# Side-chain swaps in an antibody Fv modelled against a Crp/Fnr regulator

The target was a Crp/Fnr family transcriptional regulator from Bacteroidota, possibly represented here by one domain. Its site was mostly helical, combining nonpolar and charged side chains with neighbouring strands and loops. Every structure and outcome below reflects a computational prediction of the interface, and none was measured in a laboratory.

Target sequence: MIKSEGSATGADIDQLCALFDRFHPTGKLVRQHLARHVELLSVPKGSLLLRSGTLCTHIYFIKSGLLRGFITEGERDITTWFTVEGEIVAAISSFILQKPTIENIQAVEDCTLLAIAYKDLDELYLKYPSFNITGRKIAELYYTLAENRSFIIRLQKAENKYALFLQHYGHLANRVSQKNIASFLGIATETLSRVRRKASGR

Starting Fv: VH: QVQLQESGPGLVKPSETLSLTCAVSGYPIKLLDILGWIRQPPGKGLEWIGSIIAGDITYYNPSLKSRVTISVDTSKNQFSLKLSSVTAADTAVYYCAGDILLESELVNWGQGTLVTVSS VL: QSVLTQPPSVSAAPGQKVTISCSGSSSNSGDRSISWYQQLPGTAPKKLIYDDSKRPSGIPDRFSGSKSGTSATLGITGLQTGDEADYYCGTVDDDLTVVFGGGTKLEIK

Modelled complex:
């Protein structure tokens, strides 16, 4: 299973700071805090990073690999999101509210993650007020993406759903199963197969 | 191997809009990637035009801000520059580049394309 | 409002060492990361140094960077004729504005 590899390396922390610097300049004290608290994790393909009914205690940056979120309804596995290397991920309502999640988070590929606990991230916001600018801009961005996912799900025609999926997720389309794509789009696997063949210009 | 390639008209008339596209190959543009445009007038130094986080957050050089639009099309793995109301002062080599905030190891630049503003 | 000042030119003989300075405005934090770029004639700039002193993969260790306060320095040892180029420093302002220095022409005599 999931293995803690210990503290993140200096290169890993540089990568996180480069990410944060895209939103607001990161100071050296923030960097030092991250270096003390960020952990490196290995998550094997197929493993659950987070199980439904548990608390999401950490937020993650994906160094490599692909994660999906899903919920279950009876026997149905309903894929709710995909996230790849270079992105930030959590079961966000559980992480923010510190309440049990309804989501599962699964490694679709072997993943290497950088993780920081809620408490240690909250300390950054309290100690370094300018880091709240970074947090706000990141949250606003991911909020708009959640809204866009809602639009994709609400479209009626499978062709339009798949076209918009390729527009937003084309970079990962060949890294996930047809079953999970169909689940994400809310269409039958057979419908996706027909739409996908038509879209490839057979 | 990641490559960036500028394309667009090499000649633009004054008062018109300069429009360039940067095609990215070997690397799919991801949500939090930052991409940018830099120009260099002949014989002069580098001038940053603007940057975009692919999730549609933009930063522009204040001196150009009123005339600049940068956008991303992740489905085509491309990003673009539009500079309106051009004059001869906008004649330059235009470069696209990835991760231009200067704090990371990876800044890939295109080869550059000369855009001349002339009647 | 950040301004990065570089000398217009420097020169040195093959095999020697040269340094190129990059001075920032005192009105901004001196804690900003500095990058350095080499532009060979007729080519796009190439990053030599990032985060003050780090080298991207493939950049030889005879290129070095350092920073003290608002002043940064690019060092080049073992000068070769192929090092004749323009060199730029760059940084990011508090407003996430990217700023380049005016450039320094290195001549190998």
């Amino acid at each position: 299973m999931i293995k803690s590899e210990g503290s993140a390396t200096g290169a890993d922390i540089d990568q996180l700071c480069a990410l944060f610097d895209r939103f607001h300049p990161t100071g050296k004290l923030v960097r030092q805090h991250l270096a003390r608290h960020v952990e490196l994790l290995s998550v094997p393909k197929g493993s659950l990073l987070l199980r439904s009914g548990t608390l999401c205690t950490h937020i993650y940056f994906i160094k490599s690999g692909l994660l999906r979120g899903f919920i279950t309804e009876g026997e149905r596995d309903i894929t709710t999101w995909f996230t790849v290397e270079g992105e930030i991920v959590a079961a966000i309502s559980s992480f923010i509210l510190q309440k049990p999640t309804i989501e599962n988070i699964q490694a679709v590929e072997d993943c290497t993650l950088l993780a920081i606990a809620y408490k240690d991230l909250d300390e950054l916001y309290l100690k370094y007020p300018s880091f709240n600018i970074t947090g706000r801009k990141i949250a606003e961005l991911y909020y708009t993406l959640a809204e866009n996912r809602s639009f994709i799900i609400r479209l009626q025609k499978a062709e339009n759903k798949y076209a918009l999926f390729l527009q937003h997720y084309g970079h990962l389309a060949n890294r996930v199963s047809q079953k999970n794509i169909a689940s994400f789009l809310g269409i039958a696997t057979e419908t996706l197969s027909r739409v996908r063949r038509k879209a490839s210009g057979r | 191997q990641v490559q960036l390639q500028e394309s667009g008209p090499g000649l633009v008339k004054p008062s018109e809009t300069l429009s360039l596209t940067c095609a990215v190959s070997g690397y799919p543009i991801k949500l939090l990637d930052i991409l940018g445009w830099i120009r260099q007038p002949p014989g002069k130094g580098l001038e940053w035009i603007g940057s975009i986080i692919a999730g549609d957050i933009t930063y522009y050089n204040p001196s150009l801000k009123s005339r600049v639009t940068i956008s991303v099309d992740t489905s085509k793995n491309q990003f673009s520059l539009k500079l309106s109301s051009v004059t001869a002062a906008d004649t330059a080599v235009y470069y696209c580049a990835g991760d231009i905030l200067l704090e990371s190891e990876l800044v890939n630049w295109g080869q550059g394309t000369l855009v001349t503003v002339s009647s | 409002q950040s301004v990065l000042t570089q000398p217009p030119s420097v020169s040195a003989a093959p095999g020697q060492k040269v340094t190129i300075s990059c001075s920032g405005s005192s009105s901004n934090s001196g804690d900003r990361s500095i990058s350095w770029y080499q532009q060979l004639p007729g080519t796009a700039p190439k990053k030599l140094i990032y985060d003050d002193s780090k080298r991207p993969s493939g950049i030889p260790d005879r290129f070095s960077g350092s920073k003290s306060g608002t002043s940064a320095t690019l060092g080049i040892t073992g000068l070769q004729t192929g090092d004749e180029a323009d060199y730029y420093c760059g940084t990011v302002d508090d407003d996430l504005t990217v700023v380049f220095g005016g450039g320094t022409k290195l001549e190998i005599k």

Numbering runs sequentially along each chain. Binder residues are marked HC (heavy chain) or LC (light chain), and unmarked residues belong to the target. Each variant was built on, and compared with, the best design at that point, called the template.

## The heavy-chain loops over the helices

HC L32Y/L101Y was predicted to weaken binding greatly. HC Leu32, in CDR-H1, had packed against Leu19 and made a backbone hydrogen bond to Arg22, while HC Leu101, in CDR-H3, had no stable contact. The variant could not be placed reliably on the target. The rigid tyrosine rings may have been hard to accommodate, but neither swap was tested alone.

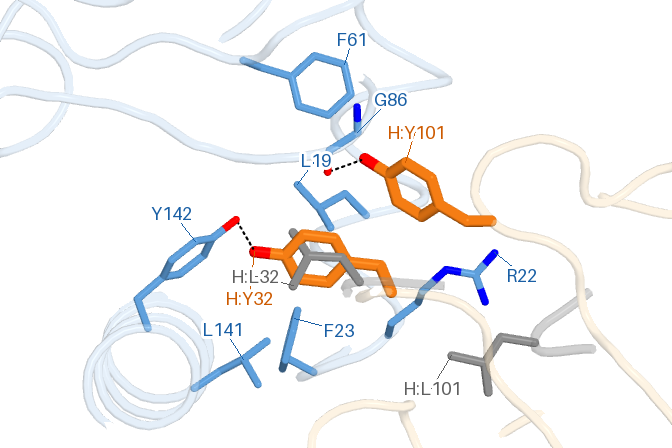
HC L32Y/L101Y near Leu19, Arg22 and Tyr142, with old side chains in gray, new ones in orange and target residues in blue, as in all close-ups. The close-ups each come from a single predicted structure, whose polar contacts are dashed; the discussion ignores those that don't recur across predictions.

HC G55F/E103S lowered the predicted affinity. In CDR-H2, HC Gly55 had only grazed Leu141, whereas phenylalanine packed against His168 and His171. HC Ser103 lay on Ala18, removing an acid from beside Asp21. However, the binder shifted, gaining a salt bridge from HC Asp33 to Arg22 but losing the one from HC Lys30 to Glu85, along with some CDR-H2 packing on Arg22 and Phe23. These losses may have outweighed the gains.

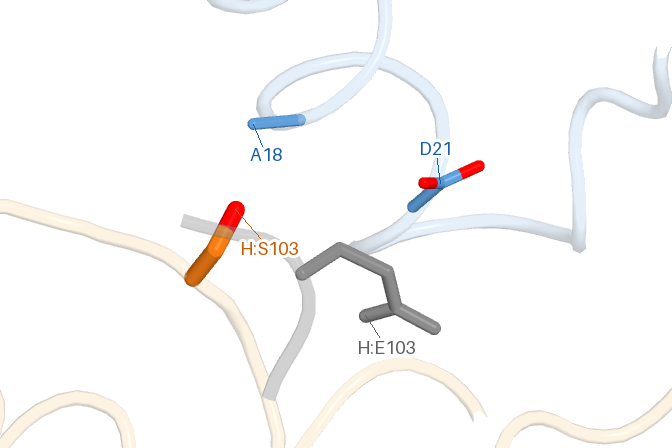
HC E103S beside Ala18 and Asp21.

With HC L32F/I57K, modelled engagement was reduced relative to the template. The Fv adopted a different pose, with HC Phe32 against Ala8, Thr9, Gly10 and Ala35 instead of Leu19. HC Ile57 had covered Phe23 and Leu141, but the lysine paired with Asp14, close to the like-charged Arg31. A ring and a charge apparently suited the original nonpolar surface less well than the aliphatic pair.

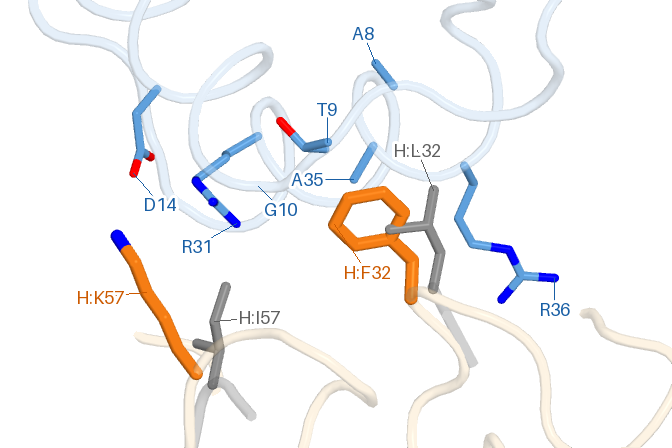
HC L32F/I57K near Ala8, Thr9, Gly10, Asp14 and Arg31, with the template superposed on the variant's pose.

HC G55A/S104A was predicted to improve binding and became the template. The methyl group of HC Ala55 turned a glancing approach to Leu141 into packing, plausibly filling a small nonpolar gap. HC Ala104 brushed Arg22, where the serine had brushed Ala18. LC Asp52 also gained a salt bridge to Lys28, although HC Leu31 left Tyr142 and HC Ile57 left Phe23.

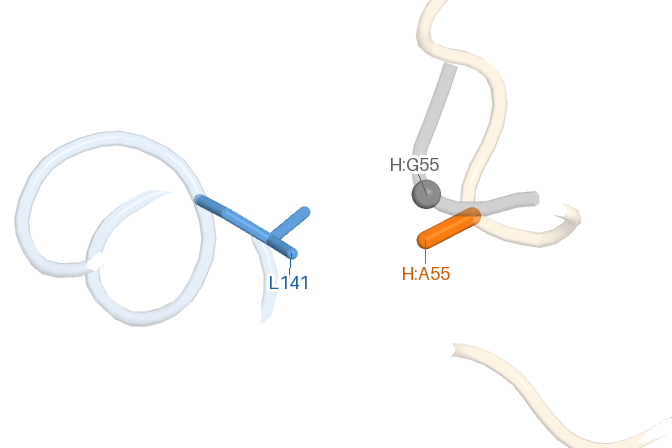
HC G55A beside Leu141.

## The surface around Leu141

The pair HC I57H and LC Y50K lowered the computed affinity. HC Ile57 had packed on Leu141, but the more polar histidine only skimmed that residue and Lys137. In the framework, LC Tyr50 had lightly touched Asp14, and lysine formed no stable contact despite its complementary charge. Both positions thus lost contact without compensation.

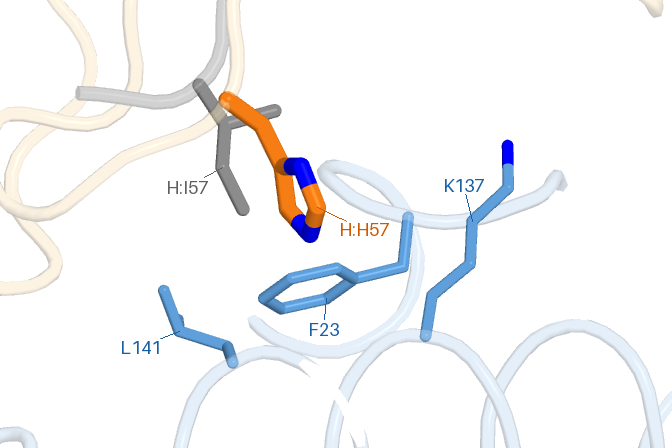
HC I57H with Phe23, Lys137 and Leu141.

Predicted engagement with HC L31T/I57W was comparable to that of the template, which was retained. HC Leu31 had grazed Glu87 and His168, whereas threonine hydrogen-bonded to Glu87 and packed on Leu145. HC Trp57 kept Leu141 and extended over Lys137 and Glu140. This edge apparently had room for a large ring, although the added contacts brought no clear advantage.

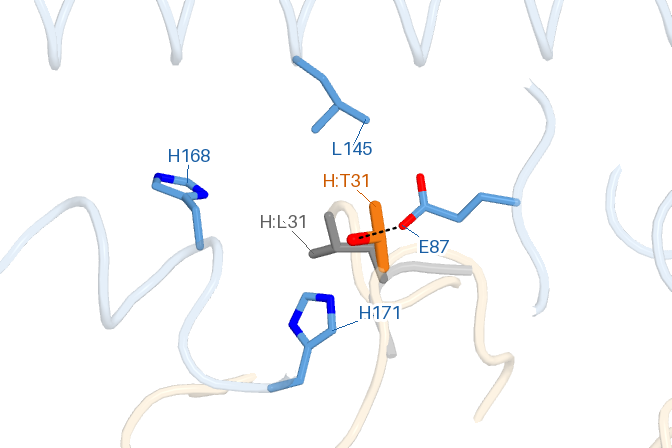
HC L31T with Glu87, Leu145, His168 and His171.

HC L32A/I34A/L102F was predicted to bind far more weakly. HC Ala32 kept the backbone hydrogen bond to Arg22 but lost the leucine's packing on Leu19, Glu87 and Tyr142. HC Ala34 still touched Arg22, and HC Phe102 added Ala18 to the existing contact with Asp21. A void at HC position 32 was a likely cause, though the other swaps may have contributed.

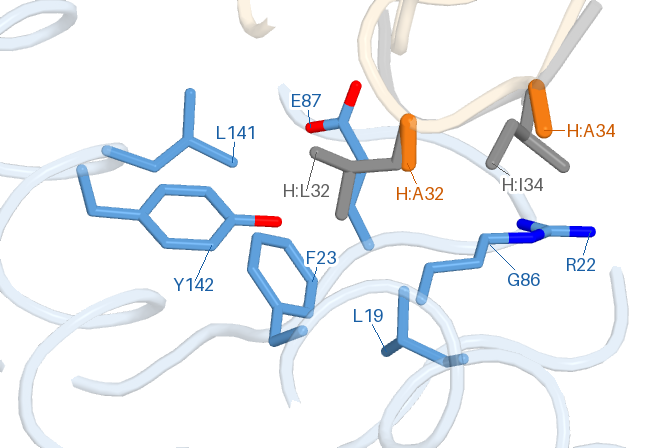
HC L32A/I34A near Leu19, Arg22, Glu87 and Tyr142.

HC I53L/I57T reduced the modelled affinity. HC Leu53 packed on Arg22 and Phe23 much as isoleucine had, but the shorter, polar HC Thr57 no longer held Leu141. Together with the histidine variant, this suggested that HC position 57 benefited from enough nonpolar bulk to reach that leucine.

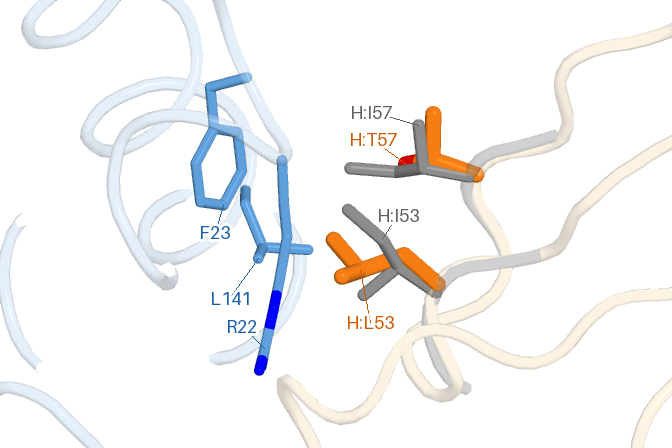
HC I53L/I57T with Arg22, Phe23 and Leu141.

## Side chains surrounding Arg22

With HC L32M/I34L/L101M, predicted engagement improved, and all three swaps were carried forward. HC Met32 kept Leu19, Tyr142 and the backbone bond to Arg22, while exchanging Glu87 for Leu141. Its flexible, unbranched chain may have fitted this hydrophobic recess better than leucine, alanine or a ring. HC Leu34 remained on Arg22, and HC Met101, like its predecessor, had no stable contact. The salt bridge from LC Asp52 to Lys28 was lost.

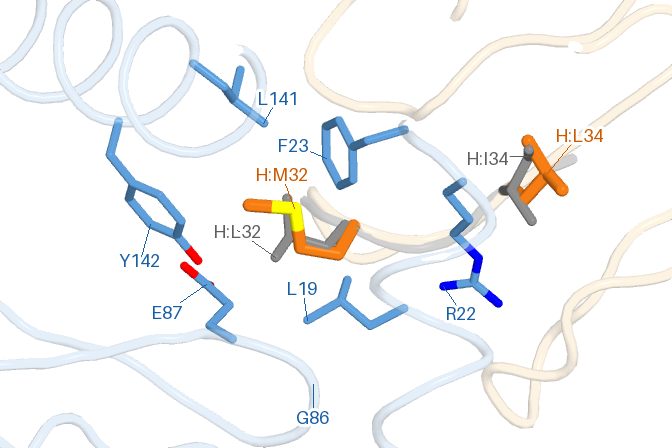
HC L32M/I34L near Leu19, Arg22, Leu141 and Tyr142.

HC D33Q/I57W/E103V was predicted to impair binding severely, and no dependable pose emerged. In the template, HC Asp33 had grazed Arg22, HC Glu103 had grazed Ala18 and Arg22, and HC Ile57 had packed on Leu141. Since the tryptophan had been tolerated earlier, suspicion fell on removing two acids near the arginine, although the background had also changed.

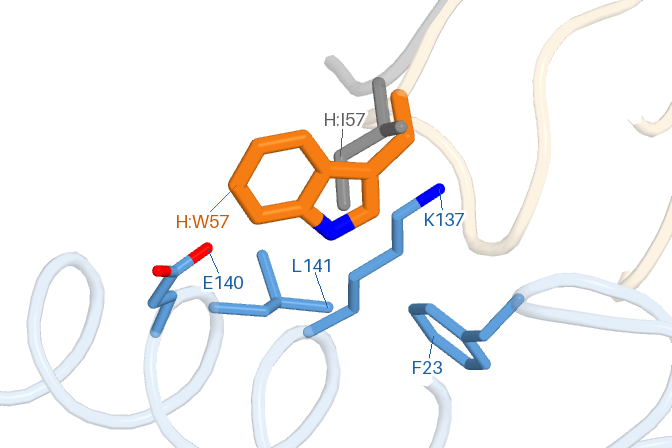
HC I57W near Leu141, Lys137 and Glu140, with the variant superposed on the template's pose.

HC I100Q/L102T raised the predicted affinity and supplied the next template. Neither residue at HC position 100 made a stable contact. HC Leu102 had by then settled against Gln15, Arg22, Phe61 and Gly86, whereas threonine made a backbone hydrogen bond to Gln15. Meanwhile HC Met101 came to pack on Leu19, Arg22 and Phe61. CDR-H3 appeared to have rearranged, letting methionine take over the nonpolar role.

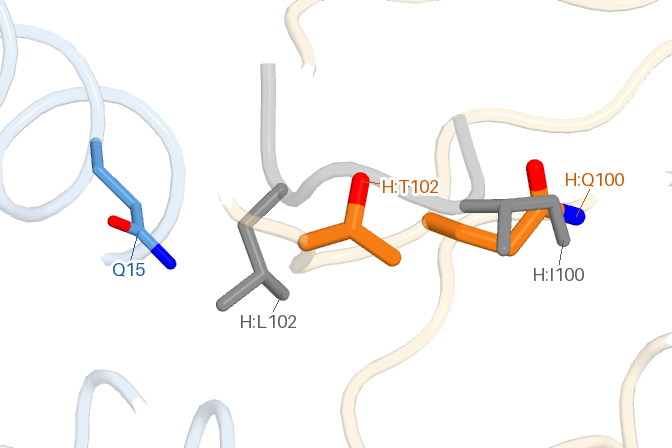
HC I100Q/L102T near Gln15, with the template superposed on the variant's pose.

For HC L34V with LC Y50F, modelled engagement fell below the template's. HC Val34 still packed on Arg22, as leucine had. LC Tyr50 had been hydrogen-bonded to Asp14, but phenylalanine, lacking the hydroxyl, scarcely touched it. The salt bridge from LC Asp51 to Arg31 also disappeared, suggesting a loosened light-chain polar network.

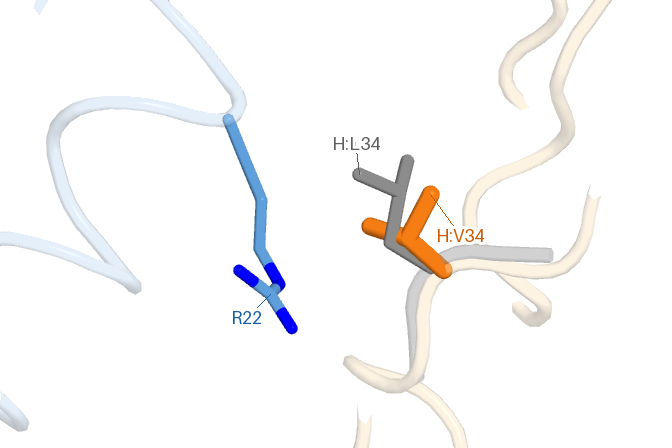
HC L34V beside Arg22.

## The Glu85 edge, CDR-L3 and CDR-H3

HC K30P with LC V92A was predicted to weaken binding sharply, leaving no reliable pose. HC Lys30 had formed a salt bridge with Glu85 and packed on His171, whereas LC Val92 had only brushed Pro25. Proline removed the charge and may have constrained CDR-H1, making it the likelier cause.

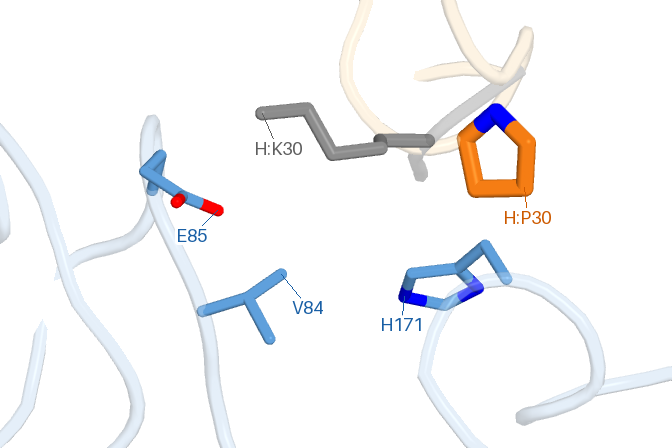
HC K30P near Val84, Glu85 and His171, with the variant superposed on the template's pose.

HC K30H/L34E/Y59S greatly lowered the computed affinity, and the complex could not be modelled with confidence. Histidine, shorter and mostly neutral, was an unlikely substitute in the Glu85 salt bridge. Serine probably could not reach the Arg22 backbone, to which HC Tyr59 had hydrogen-bonded. Glutamate also replaced the leucine packed on Arg22, so the causes could not be separated.

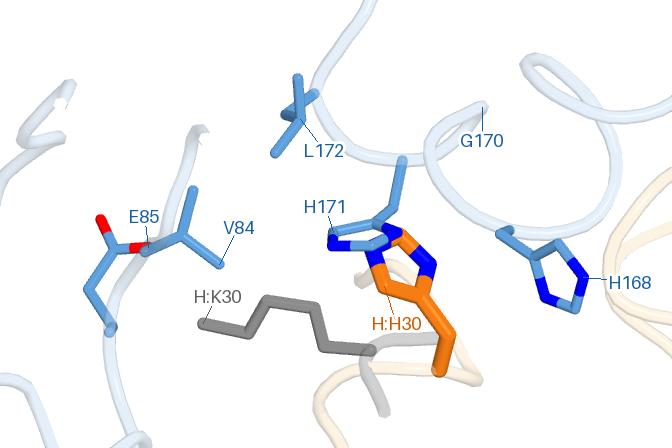
HC K30H near Glu85, His168 and His171, with the variant superposed on the template's pose.

HC L34E with LC L96W left predicted engagement about the same, and the template was kept. HC Glu34 preserved the packing on Arg22 and added a salt bridge, so an acid could be accommodated there. LC Trp96 gave up the leucine's packing on Phe23, His24 and Pro25 to lie on Arg22 and hydrogen-bond to the Asp21 and Arg22 backbone. Heavy-chain packing was also redistributed, and gains and losses seemingly balanced.

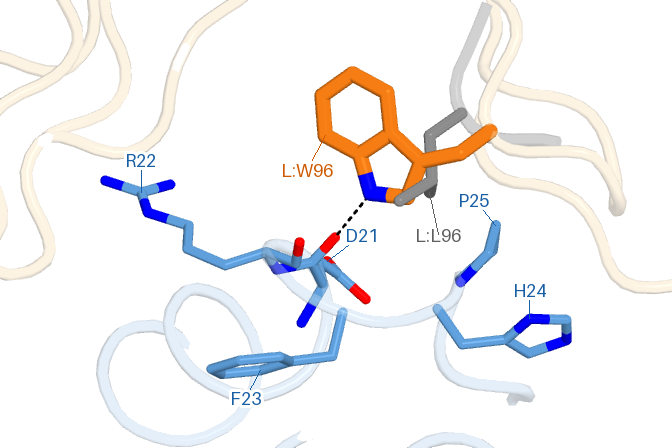
LC L96W with Asp21, Arg22, Phe23, His24 and Pro25.

HC D99E/E105P was predicted to strengthen binding and became the template. HC Glu99 kept the aspartate's salt bridge and backbone hydrogen bond to Arg22, and HC position 105 had no stable contact before or after. HC Lys30 and HC Thr102 gained packing on Glu85, while HC Leu31 left His171. The local contacts did not explain the result, though a longer acid or a stiffer loop may have helped.

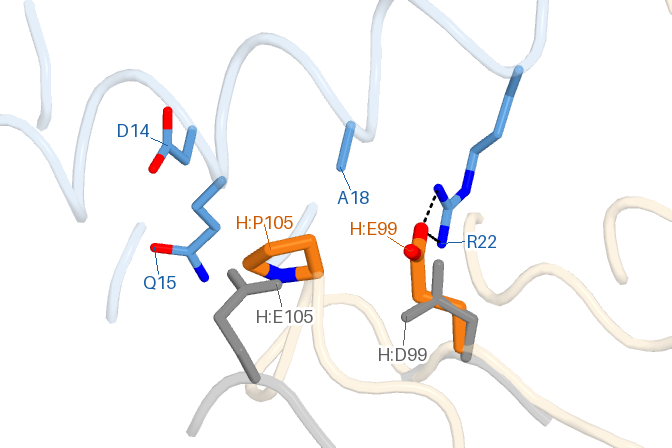
HC D99E/E105P near Asp14, Gln15, Ala18 and Arg22.

HC K30Q with LC V92W reduced the modelled affinity drastically. Neutral HC Gln30 lost the lysine's salt bridge to Glu85 and its packing on Glu85 and His171. The pose shifted, HC Met32 left Gly86, and LC Trp92 packed on Glu190 and Ser193, away from Pro25, which valine had brushed. Losing the charge probably mattered, although the bulky tryptophan could also have displaced the binder.

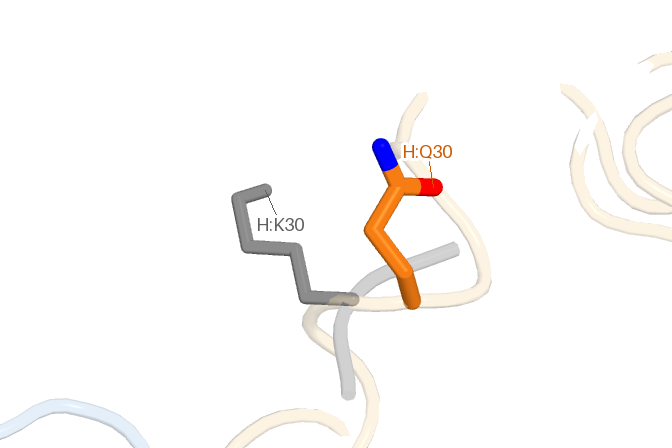
HC K30Q, with the template superposed on the variant's pose and no target residue close enough to be drawn.

## The whole interface

The best design carried HC L32M/I34L/G55A/D99E/I100Q/L101M/L102T/S104A/E105P and the original light chain. It was predicted to bind far better than the starting Fv, with a confidently modelled interface.

Final Fv: VH: QVQLQESGPGLVKPSETLSLTCAVSGYPIKLMDLLGWIRQPPGKGLEWIGSIIAADITYYNPSLKSRVTISVDTSKNQFSLKLSSVTAADTAVYYCAGEQMTEAPLVNWGQGTLVTVSS VL: QSVLTQPPSVSAAPGQKVTISCSGSSSNSGDRSISWYQQLPGTAPKKLIYDDSKRPSGIPDRFSGSKSGTSATLGITGLQTGDEADYYCGTVDDDLTVVFGGGTKLEIK

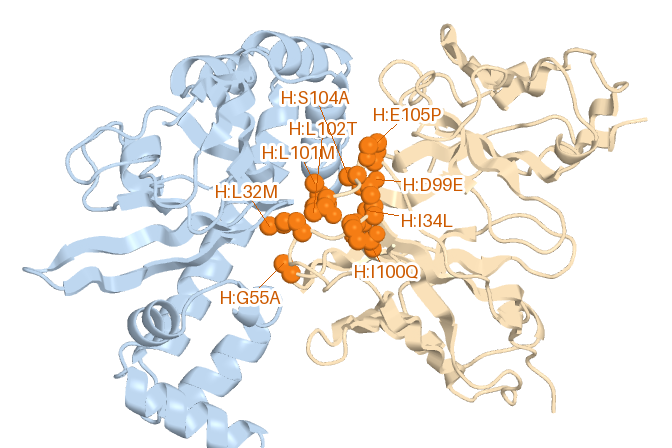
The final complex, with the target in pale blue, the binder in pale orange and side chains that differ from the start as orange spheres.

The predictions favored a binder that enclosed Arg22, with an acid at HC position 99, aliphatic packing at HC positions 34 and 53, and HC Tyr59 bonded to its backbone. The nearby nonpolar surface of Leu19, Phe61, Leu141 and Tyr142 suited flexible methionines at HC positions 32 and 101, with a small alanine at HC position 55 and a sizeable hydrophobe at HC position 57. At the edges, they favored HC Lys30 opposite Glu85, the LC Tyr50 hydroxyl on Asp14, light-chain acids facing Lys28 and Arg31, and LC Leu96 over Phe23 to Pro25.

The predictions disfavored variants that replaced HC Lys30, put a ring or alanine at HC position 32, made HC position 57 polar, removed the LC Tyr50 hydroxyl or lost acids near Arg22. Because swaps were always made in combination, these preferences remain inferences about each position.